Student: The target is an acyl carrier protein from Streptomyces, with this sequence: MPTDTEPAMPTDSGVPTDAEPVDSRSMAVDCGSMAVDVARIVADLLDVDQAGLTPATLLADIEGWDSVNQLRLLLHLERDLSAPLDYDRFLSAASLADLVLLARHTAAGTA

The binder is a nanobody, and it starts as: EVQLVESGGGVVQPGGSLRLSCVASRILSRYSSIAWYRQTPGNQRDWLATILYDGDALYADSVKGRFTVSRDNAKNTVYLQMNSLRPEDTALYYCRDMLTGYWGQGTLVTVSS

Predicted starting complex, target first:
């Protein structure tokens, strides 16, 4: 890690809340001036609740997942990343974590 | 088919460290990610981390900063380094080849005084 990222600072001054064990926002990938939120893209595309998506979620288990929506997802990710994804890696992705890591790789400009 | 064998589990005191290994029986595809999970009795398997062939990794918030996943592609092996272990880390630990969906048999980690 070239620079130490400051930890996200909780801005609320209240009592800590019991957070869900897995945060779907951990699936956002920085892409220049804005983040690409893989979980949001998937949730919007398949019309499912983003709160139910975690990095562990298998794509095939999400209601509405099929080869048509897989291609649609590819196009949405590439548009938001402004870069092509490695097609074979995309087709091989099984989980949302796989997509996040692929998106991160693409945003970094590494093959 | 690919078989995965976890090892390195054992009994350790709180604050201790362990390194788990996940050895694949065949060369893993460069398109395969390997994930670590753990399971406590009566619960679903919890995702901990995923690592790609190139070594890039993603972690669950519950273990970020304490656990590190790495891989040695020449040995077809993925590692989970667990530091600052707590009693709540007591579980069966599994690796999974995400391309094929195959699970290992699991290795038991017990963190107790």
């Amino acid at each position: 890690m070239p620079t130490d990222t400051e930890p996200a600072m909780p801005t609320d001054s209240g009592v800590p809340t019991d957070a869900e064990p897995v945060d779907s926002r951990s699936m956002a990938v920085d892409c220049g001036s804005m983040a690409v939120d893989v979980a949001r893209i998937v949730a919007d595309l398949l019309d499912v609740d983003q709160a139910g998506l975690t990095p562990a979620t298998l794509l095939a288990d999400i209601e509405g997942w099929d080869s048509v929506n897989q291609l649609r997802l590819l196009l949405h990710l590439e548009r938001d990343l402004s870069a092509p994804l490695d097609y074979d890696r995309f087709l091989s992705a099984a989980s949302l974590a796989d997509l996040v890591l692929l998106a991160r790789h693409t945003a970094a400009g590494t093959a | 088919e690919v078989q995965l064998v976890e090892s390195g589990g054992g009994v350790v005191q709180p604050g201790g460290s362990l390194r788990l290994s996940c050895v694949a029986s065949r060369i893993l595809s460069r398109y395969s990610s390997i994930a670590w999970y753990r399971q406590t009795p009566g619960n679903q398997r919890d995702w901990l981390a995923t690592i790609l062939y190139d070594g890039d990794a993603l972690y669950a918030d519950s273990v970020k900063g304490r656990f590190t996943v790495s891989r040695d592609n020449a040995k077809n092996t993925v590692y989970l380094q667990m530091n600052s272990l707590r009693p709540e880390d007591t579980a069966l630990y599994y690796c999974r080849d995400m391309l094929t969906g195959y699970w290992g048999q699991g290795t038991l980690v017990t963190v107790s005084s």

Numbering is sequential along each chain, not by an antibody scheme. Where is the site?

Tutor: It is a largely helical surface, where the target's P55, A97, V100 and L101 form a nonpolar patch near the charged D88, R89, D98 and R104. All structures and binding effects here are computed estimates, untested by experiment.

Student: The first candidate changes D to E at position 54 and D to F at position 56, both in CDR2. What happens?

Tutor: The modelled interaction gets stronger, making this the baseline. E54 keeps the salt bridge to the target's R89 and rests against H105 instead of hydrogen bonding to it. F56 trades contact with L101 and a salt bridge to R104 for contact with the target's S13, H105 and A108. The binder shifts, and its A57 loses a backbone hydrogen bond to R104. Neither change can be credited alone.

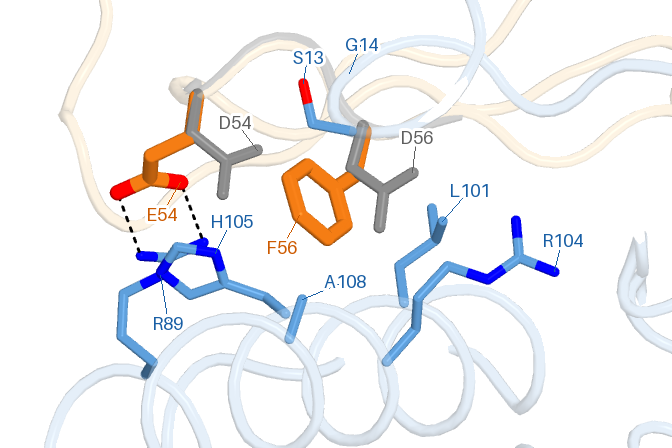
D to E at 54 and D to F at 56 near the target's R89, R104 and H105, with old side chains gray, new ones orange and target residues blue. Here and below, any dashes link polar atoms that lie close in one sampled model; a bond that most other predictions lack is treated as absent in the text.

Student: What about L to M at position 52?

Tutor: The calculation favors it, and it is carried forward. Leucine touches the target's L101, while methionine also reaches H105 as the binder shifts. A longer, flexible nonpolar chain probably spans the two better.

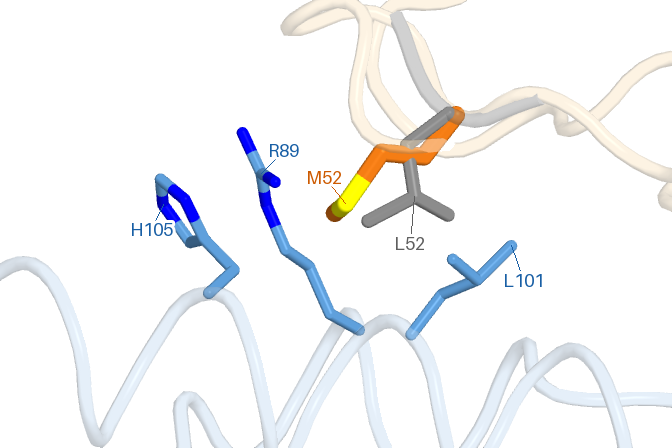
L to M at 52, with the target's R89, L101 and H105.

Student: And A to W at position 57?

Tutor: That is predicted to impair binding. Alanine grazes the target's L101 and R104, whereas tryptophan grazes only L101. The large ring gains no real contact and may be what moves the binder.

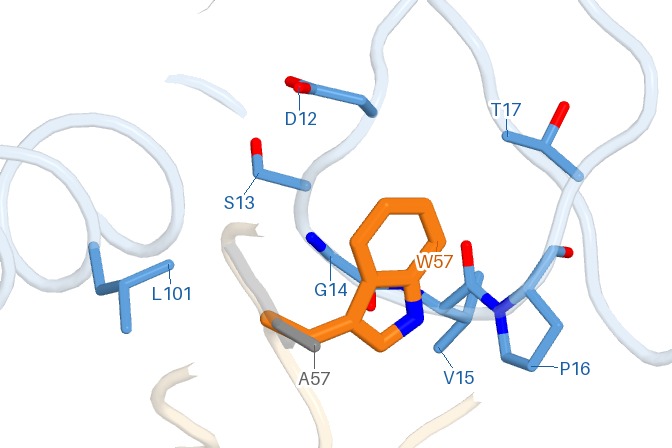
A to W at 57, with the target's L101 and residues D12 to T17.

Student: Suppose we take A to G at position 57, with L to F at position 99 in CDR3?

Tutor: The modelled interaction gets weaker. Glycine retains only a light touch on the target's L101, and phenylalanine meets S92 as leucine does. Glycine might loosen the loop, but either change could be responsible.

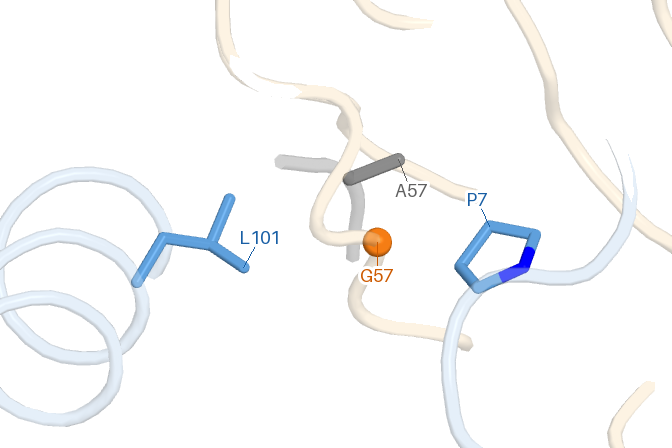
A to G at 57, with the target's P7 and L101.

Student: How about T to E at position 50 and F to M at position 56?

Tutor: The pair is strongly disfavored by the calculation, which cannot place the binder reliably. In the baseline, T50 lies against the target's L101, and F56 against R104, H105 and A108. A charge beside that leucine could be costly, though this candidate doesn't isolate it.

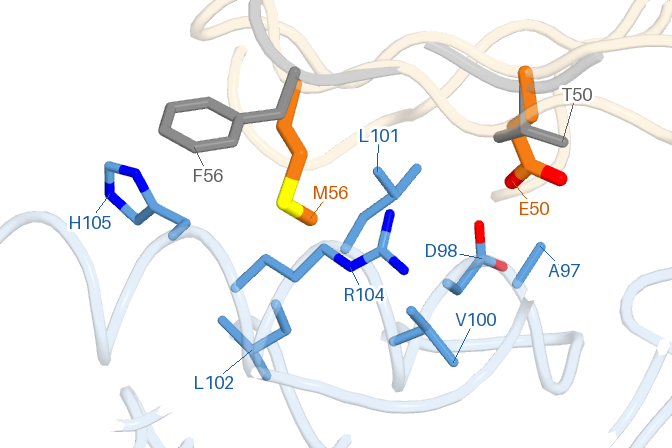
T to E at 50 and F to M at 56, laid onto the earlier pose near the target's A97, L101 and R104.

Student: What does F to N at position 56 do, together with R to W at position 96?

Tutor: It is predicted to impair binding severely. Asparagine removes the ring lying along the target's helix, and tryptophan replaces an arginine that just brushes the target's L58. No dependable binding position emerges, so the new contacts are unknown.

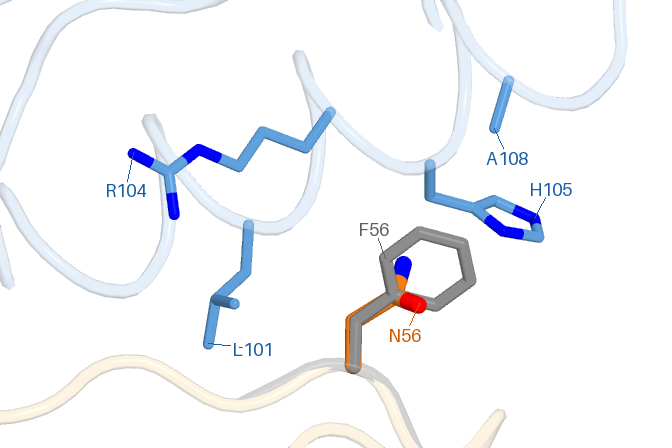
F to N at 56, laid onto the earlier pose by the target's L101, R104, H105 and A108.

Student: And M to N at position 52 with F to D at position 56?

Tutor: Predicted binding is about unchanged, so the baseline stays. N52 keeps the target's L101 but loses H105, and D56 only skims those two. The contacts look thinner and don't explain the even result.

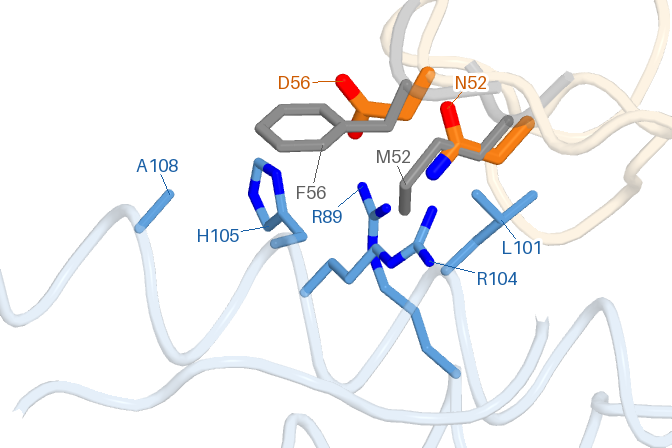
M to N at 52 and F to D at 56, with the target's L101, R104 and H105.

Student: What about E to Q at position 54?

Tutor: The modelled interaction gets much weaker. Glutamate forms a salt bridge with the target's R89 and touches H105. Glutamine, similar in size but neutral, loses both and ends up against S92 as the binder moves. That suggests the negative charge helps anchor CDR2.

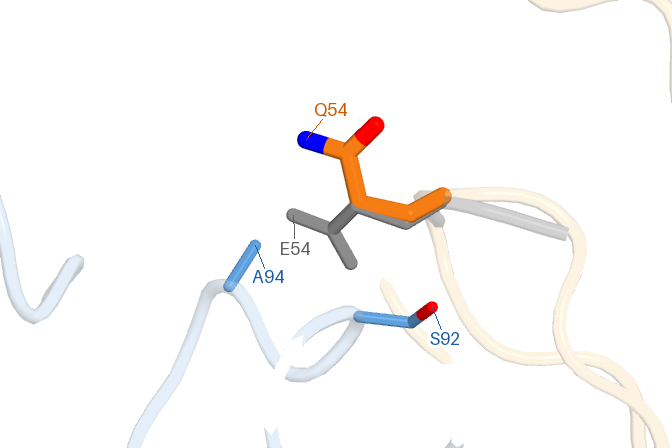
E to Q at 54, with the target's S92 and A94.

Student: In CDR3, how does M to Y at position 98 fare?

Tutor: The calculation strongly disfavors it. Methionine rests against the target's A94, while tyrosine meets A94 and S95, but with the binder docked differently. The rigid ring may not fit the original arrangement.

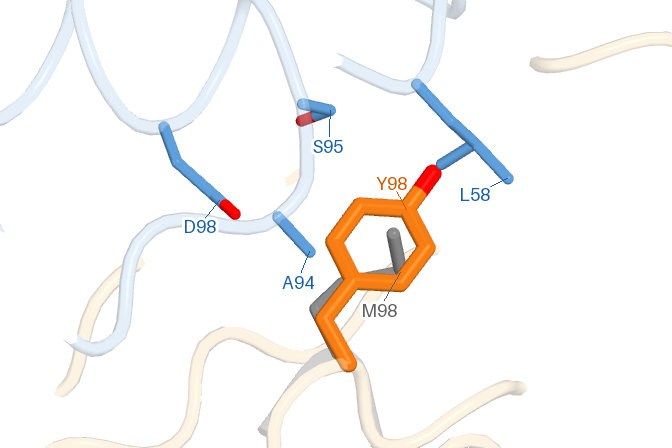
M to Y at 98, with the target's L58, A94, S95 and D98.

Student: What follows from F to D at position 56 and L to I at position 58?

Tutor: This is predicted to improve binding and becomes the baseline. In place of phenylalanine's contacts along the helix, D56 touches the target's L101 and regains the salt bridge to R104. The binder's A57 recovers its backbone hydrogen bond to R104 too. I58 covers the target's P55, A97, V100 and L101, as leucine does. Its different branching may help seat the loop, but the gain belongs to the pair.

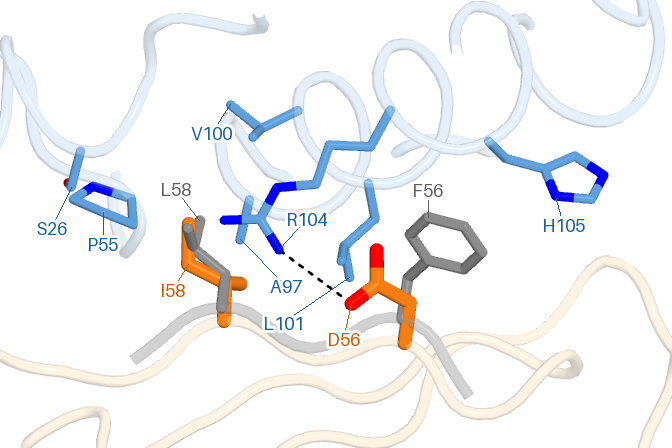
F to D at 56 and L to I at 58, with the target's P55, A97, V100, L101 and R104.

Student: In CDR1, what about S to L at position 33?

Tutor: The modelled interaction weakens. Serine hydrogen bonds to the target's D98, whereas leucine can only press against D98 and L102. The binder shifts and gains hydrogen bonds to the target's S92 and H105, but loses the salt bridge and backbone bond to R104. A small polar side chain seems a better fit.

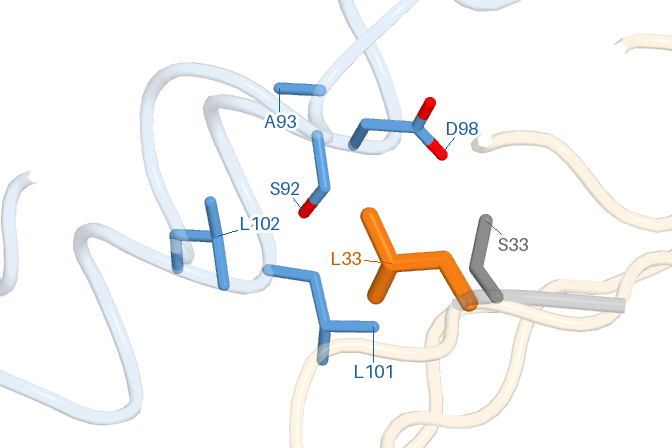
S to L at 33, with the target's D98, L101 and L102.

Student: And S to Y at position 33 with M to Q at position 52?

Tutor: A large loss of binding is predicted. Neither new residue holds steady contact, so the bond to the target's D98 goes, along with methionine's contacts to L101 and H105. The binder's I58 also leaves the target's P55. Crowding by tyrosine is plausible, but glutamine may contribute.

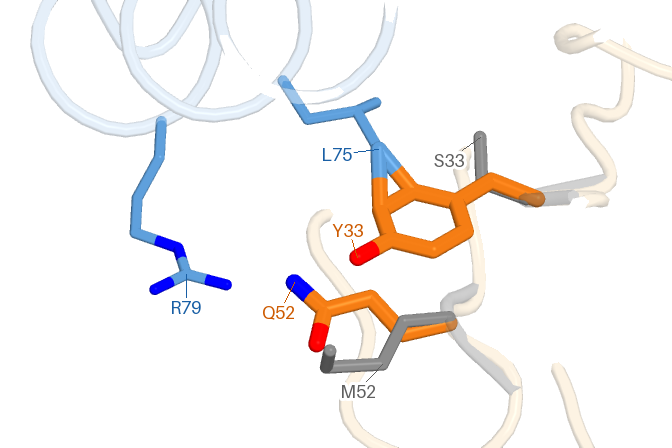
S to Y at 33 and M to Q at 52, with the target's L75 and R79.

Student: How about S to T at position 33 and R to S at position 96?

Tutor: The calculation disfavors them. Threonine keeps the hydrogen bond to the target's D98, while S96 loses arginine's faint contact with the target's L58. The binder shifts, and its D56 parts from L101 and R104. Keeping the D98 bond is apparently not enough, though which change does the harm is unclear.

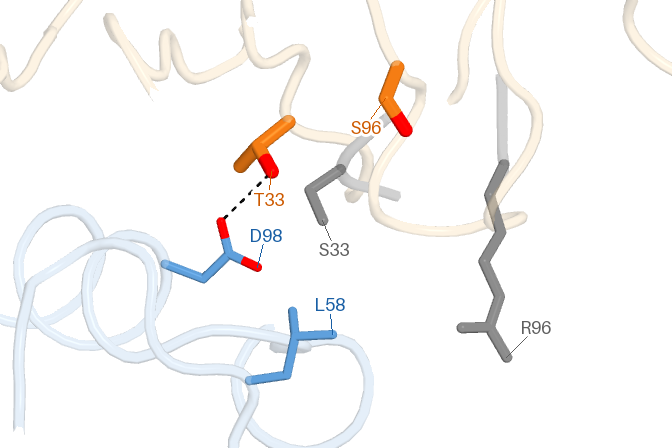
S to T at 33 and R to S at 96, with the target's L58 and D98.

Student: What does L to R at position 99 do?

Tutor: The modelled interaction stays about level, and the baseline stands. Arginine lies against the target's S92 as leucine does, with no salt bridge for its charge. The binder's M98 swaps the target's A94 for D98, and its W47 picks up A97.

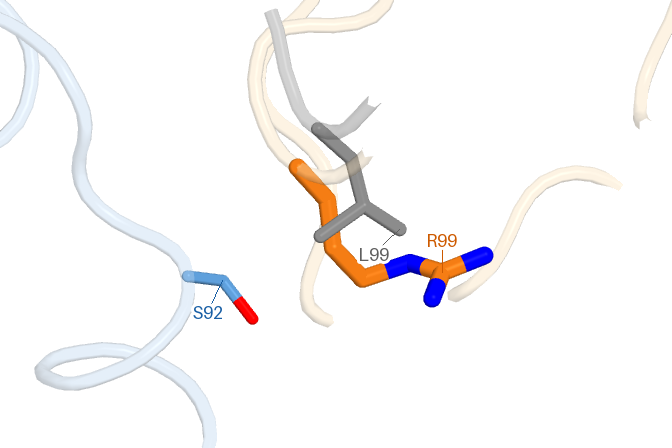
L to R at 99, beside the target's S92.

Student: And E to Q at position 54 with R to F at position 96?

Tutor: They are heavily disfavored, and the calculation finds no trustworthy placement. Glutamine removes the charge that pairs with the target's R89, and phenylalanine replaces the arginine near the target's L58. Q54 alone is very damaging in the earlier baseline, so this says little about F96.

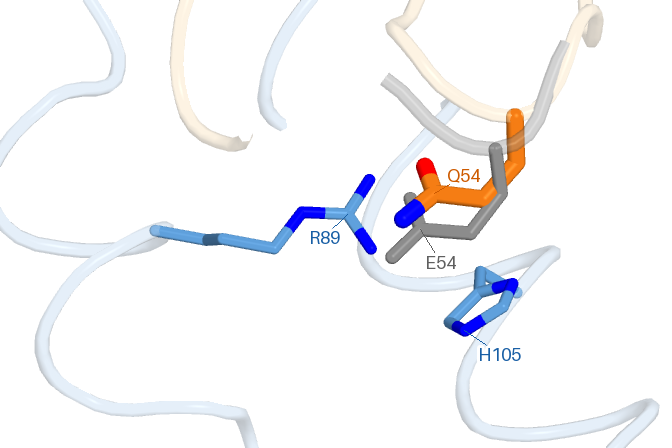
E to Q at 54, with the target's R89 and H105.

Student: What about R to E at position 30 and E to V at position 54?

Tutor: Binding is predicted to weaken. Where R30 only grazes the target's R89, E30 makes a salt bridge and a backbone hydrogen bond. V54, however, loses R89 and scarcely reaches H105. An acid in CDR1 doesn't seem to substitute for the one in CDR2.

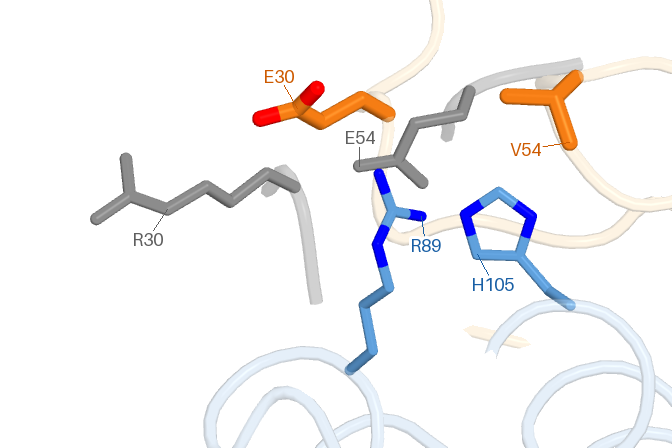
R to E at 30 and E to V at 54, with the target's R89 and H105.

Student: And R to Y at position 30 with L to S at position 99?

Tutor: The calculation has no clear preference, so neither is kept. Y30 gains a hydrogen bond to the target's D88 and leans on R89, while the shorter S99 nearly loses S92. Gain and loss may cancel, or both may matter little.

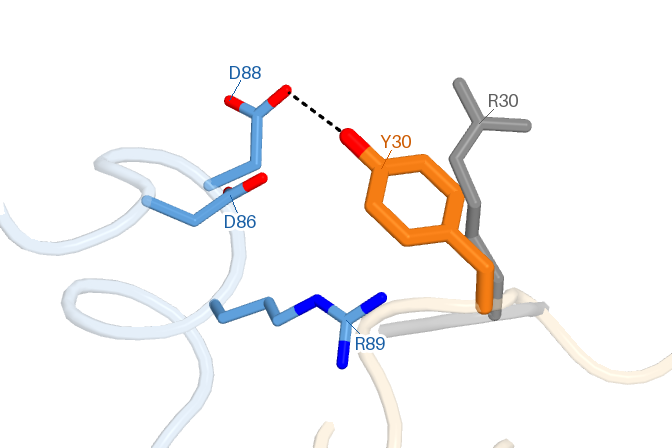
R to Y at 30, with the target's D86, D88 and R89.

Student: How does L to M at position 99 compare?

Tutor: Predicted binding is much the same, leaving the baseline in place. Methionine preserves the contact with the target's S92, and the binder's M98 adds one with the target's D98. Position 99 appears tolerant.

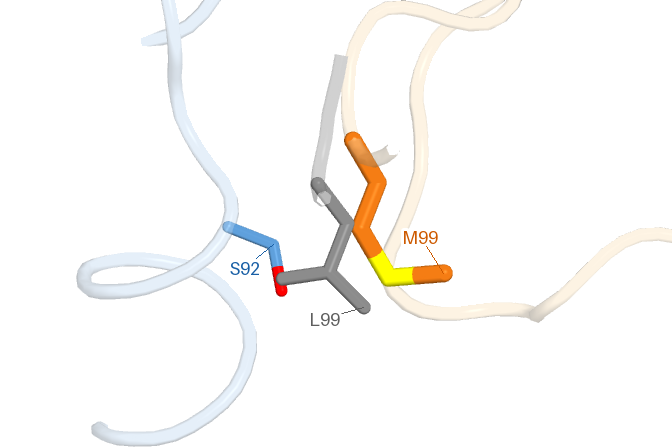
L to M at 99, beside the target's S92.

Student: What about E to T at position 54?

Tutor: The modelled interaction gets weaker. Short, neutral threonine loses the salt bridge to the target's R89 and hardly meets H105, again pointing to a need for an acid here.

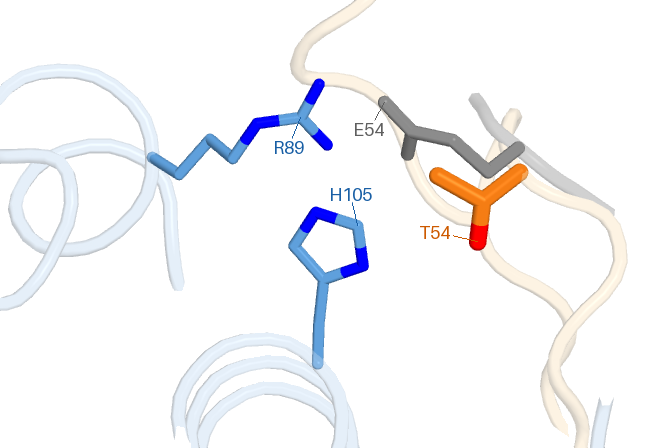
E to T at 54, with the target's R89 and H105.

Student: Which design comes out best overall?

Tutor: The one with L to M at position 52, D to E at position 54 and L to I at position 58, and with position 56 back to its original D. Its interface is confidently modelled, and it is predicted to bind far better than the start: EVQLVESGGGVVQPGGSLRLSCVASRILSRYSSIAWYRQTPGNQRDWLATIMYEGDAIYADSVKGRFTVSRDNAKNTVYLQMNSLRPEDTALYYCRDMLTGYWGQGTLVTVSS

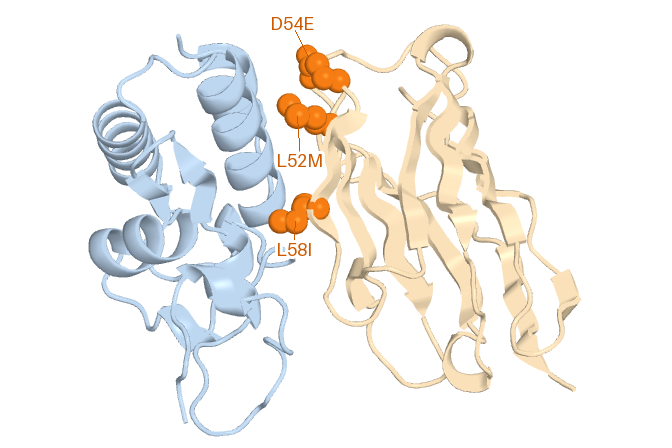
The final complex, with the target pale blue, the binder pale orange and side chains that differ from the start as orange spheres.

Student: So what does this target want from a binder?

Tutor: The predictions favor a CDR2 that covers the nonpolar patch and pairs acids with the flanking arginines. The binder's T50, M52 and I58 surround the target's L101, with flexible M52 reaching H105 and I58 extending to P55. E54 pairs with the target's R89. D56 and the backbone of small A57 hold R104, although phenylalanine is also workable at 56.

Outside CDR2, the favored design has small, polar S33 bonding to the target's D98, Y31 bonding to D88, W47 against P55 and A56, and M98 against A94. Position 99 accepts leucine, methionine or arginine.

The calculations argue against neutral residues at binder position 54 and bulky ones at 33, 57 or 98. Acid at 50 and replacements for R96 also fare badly, but appear only alongside other changes. Added contacts offer no predicted benefit when they cost the hold on the target's R89 or R104.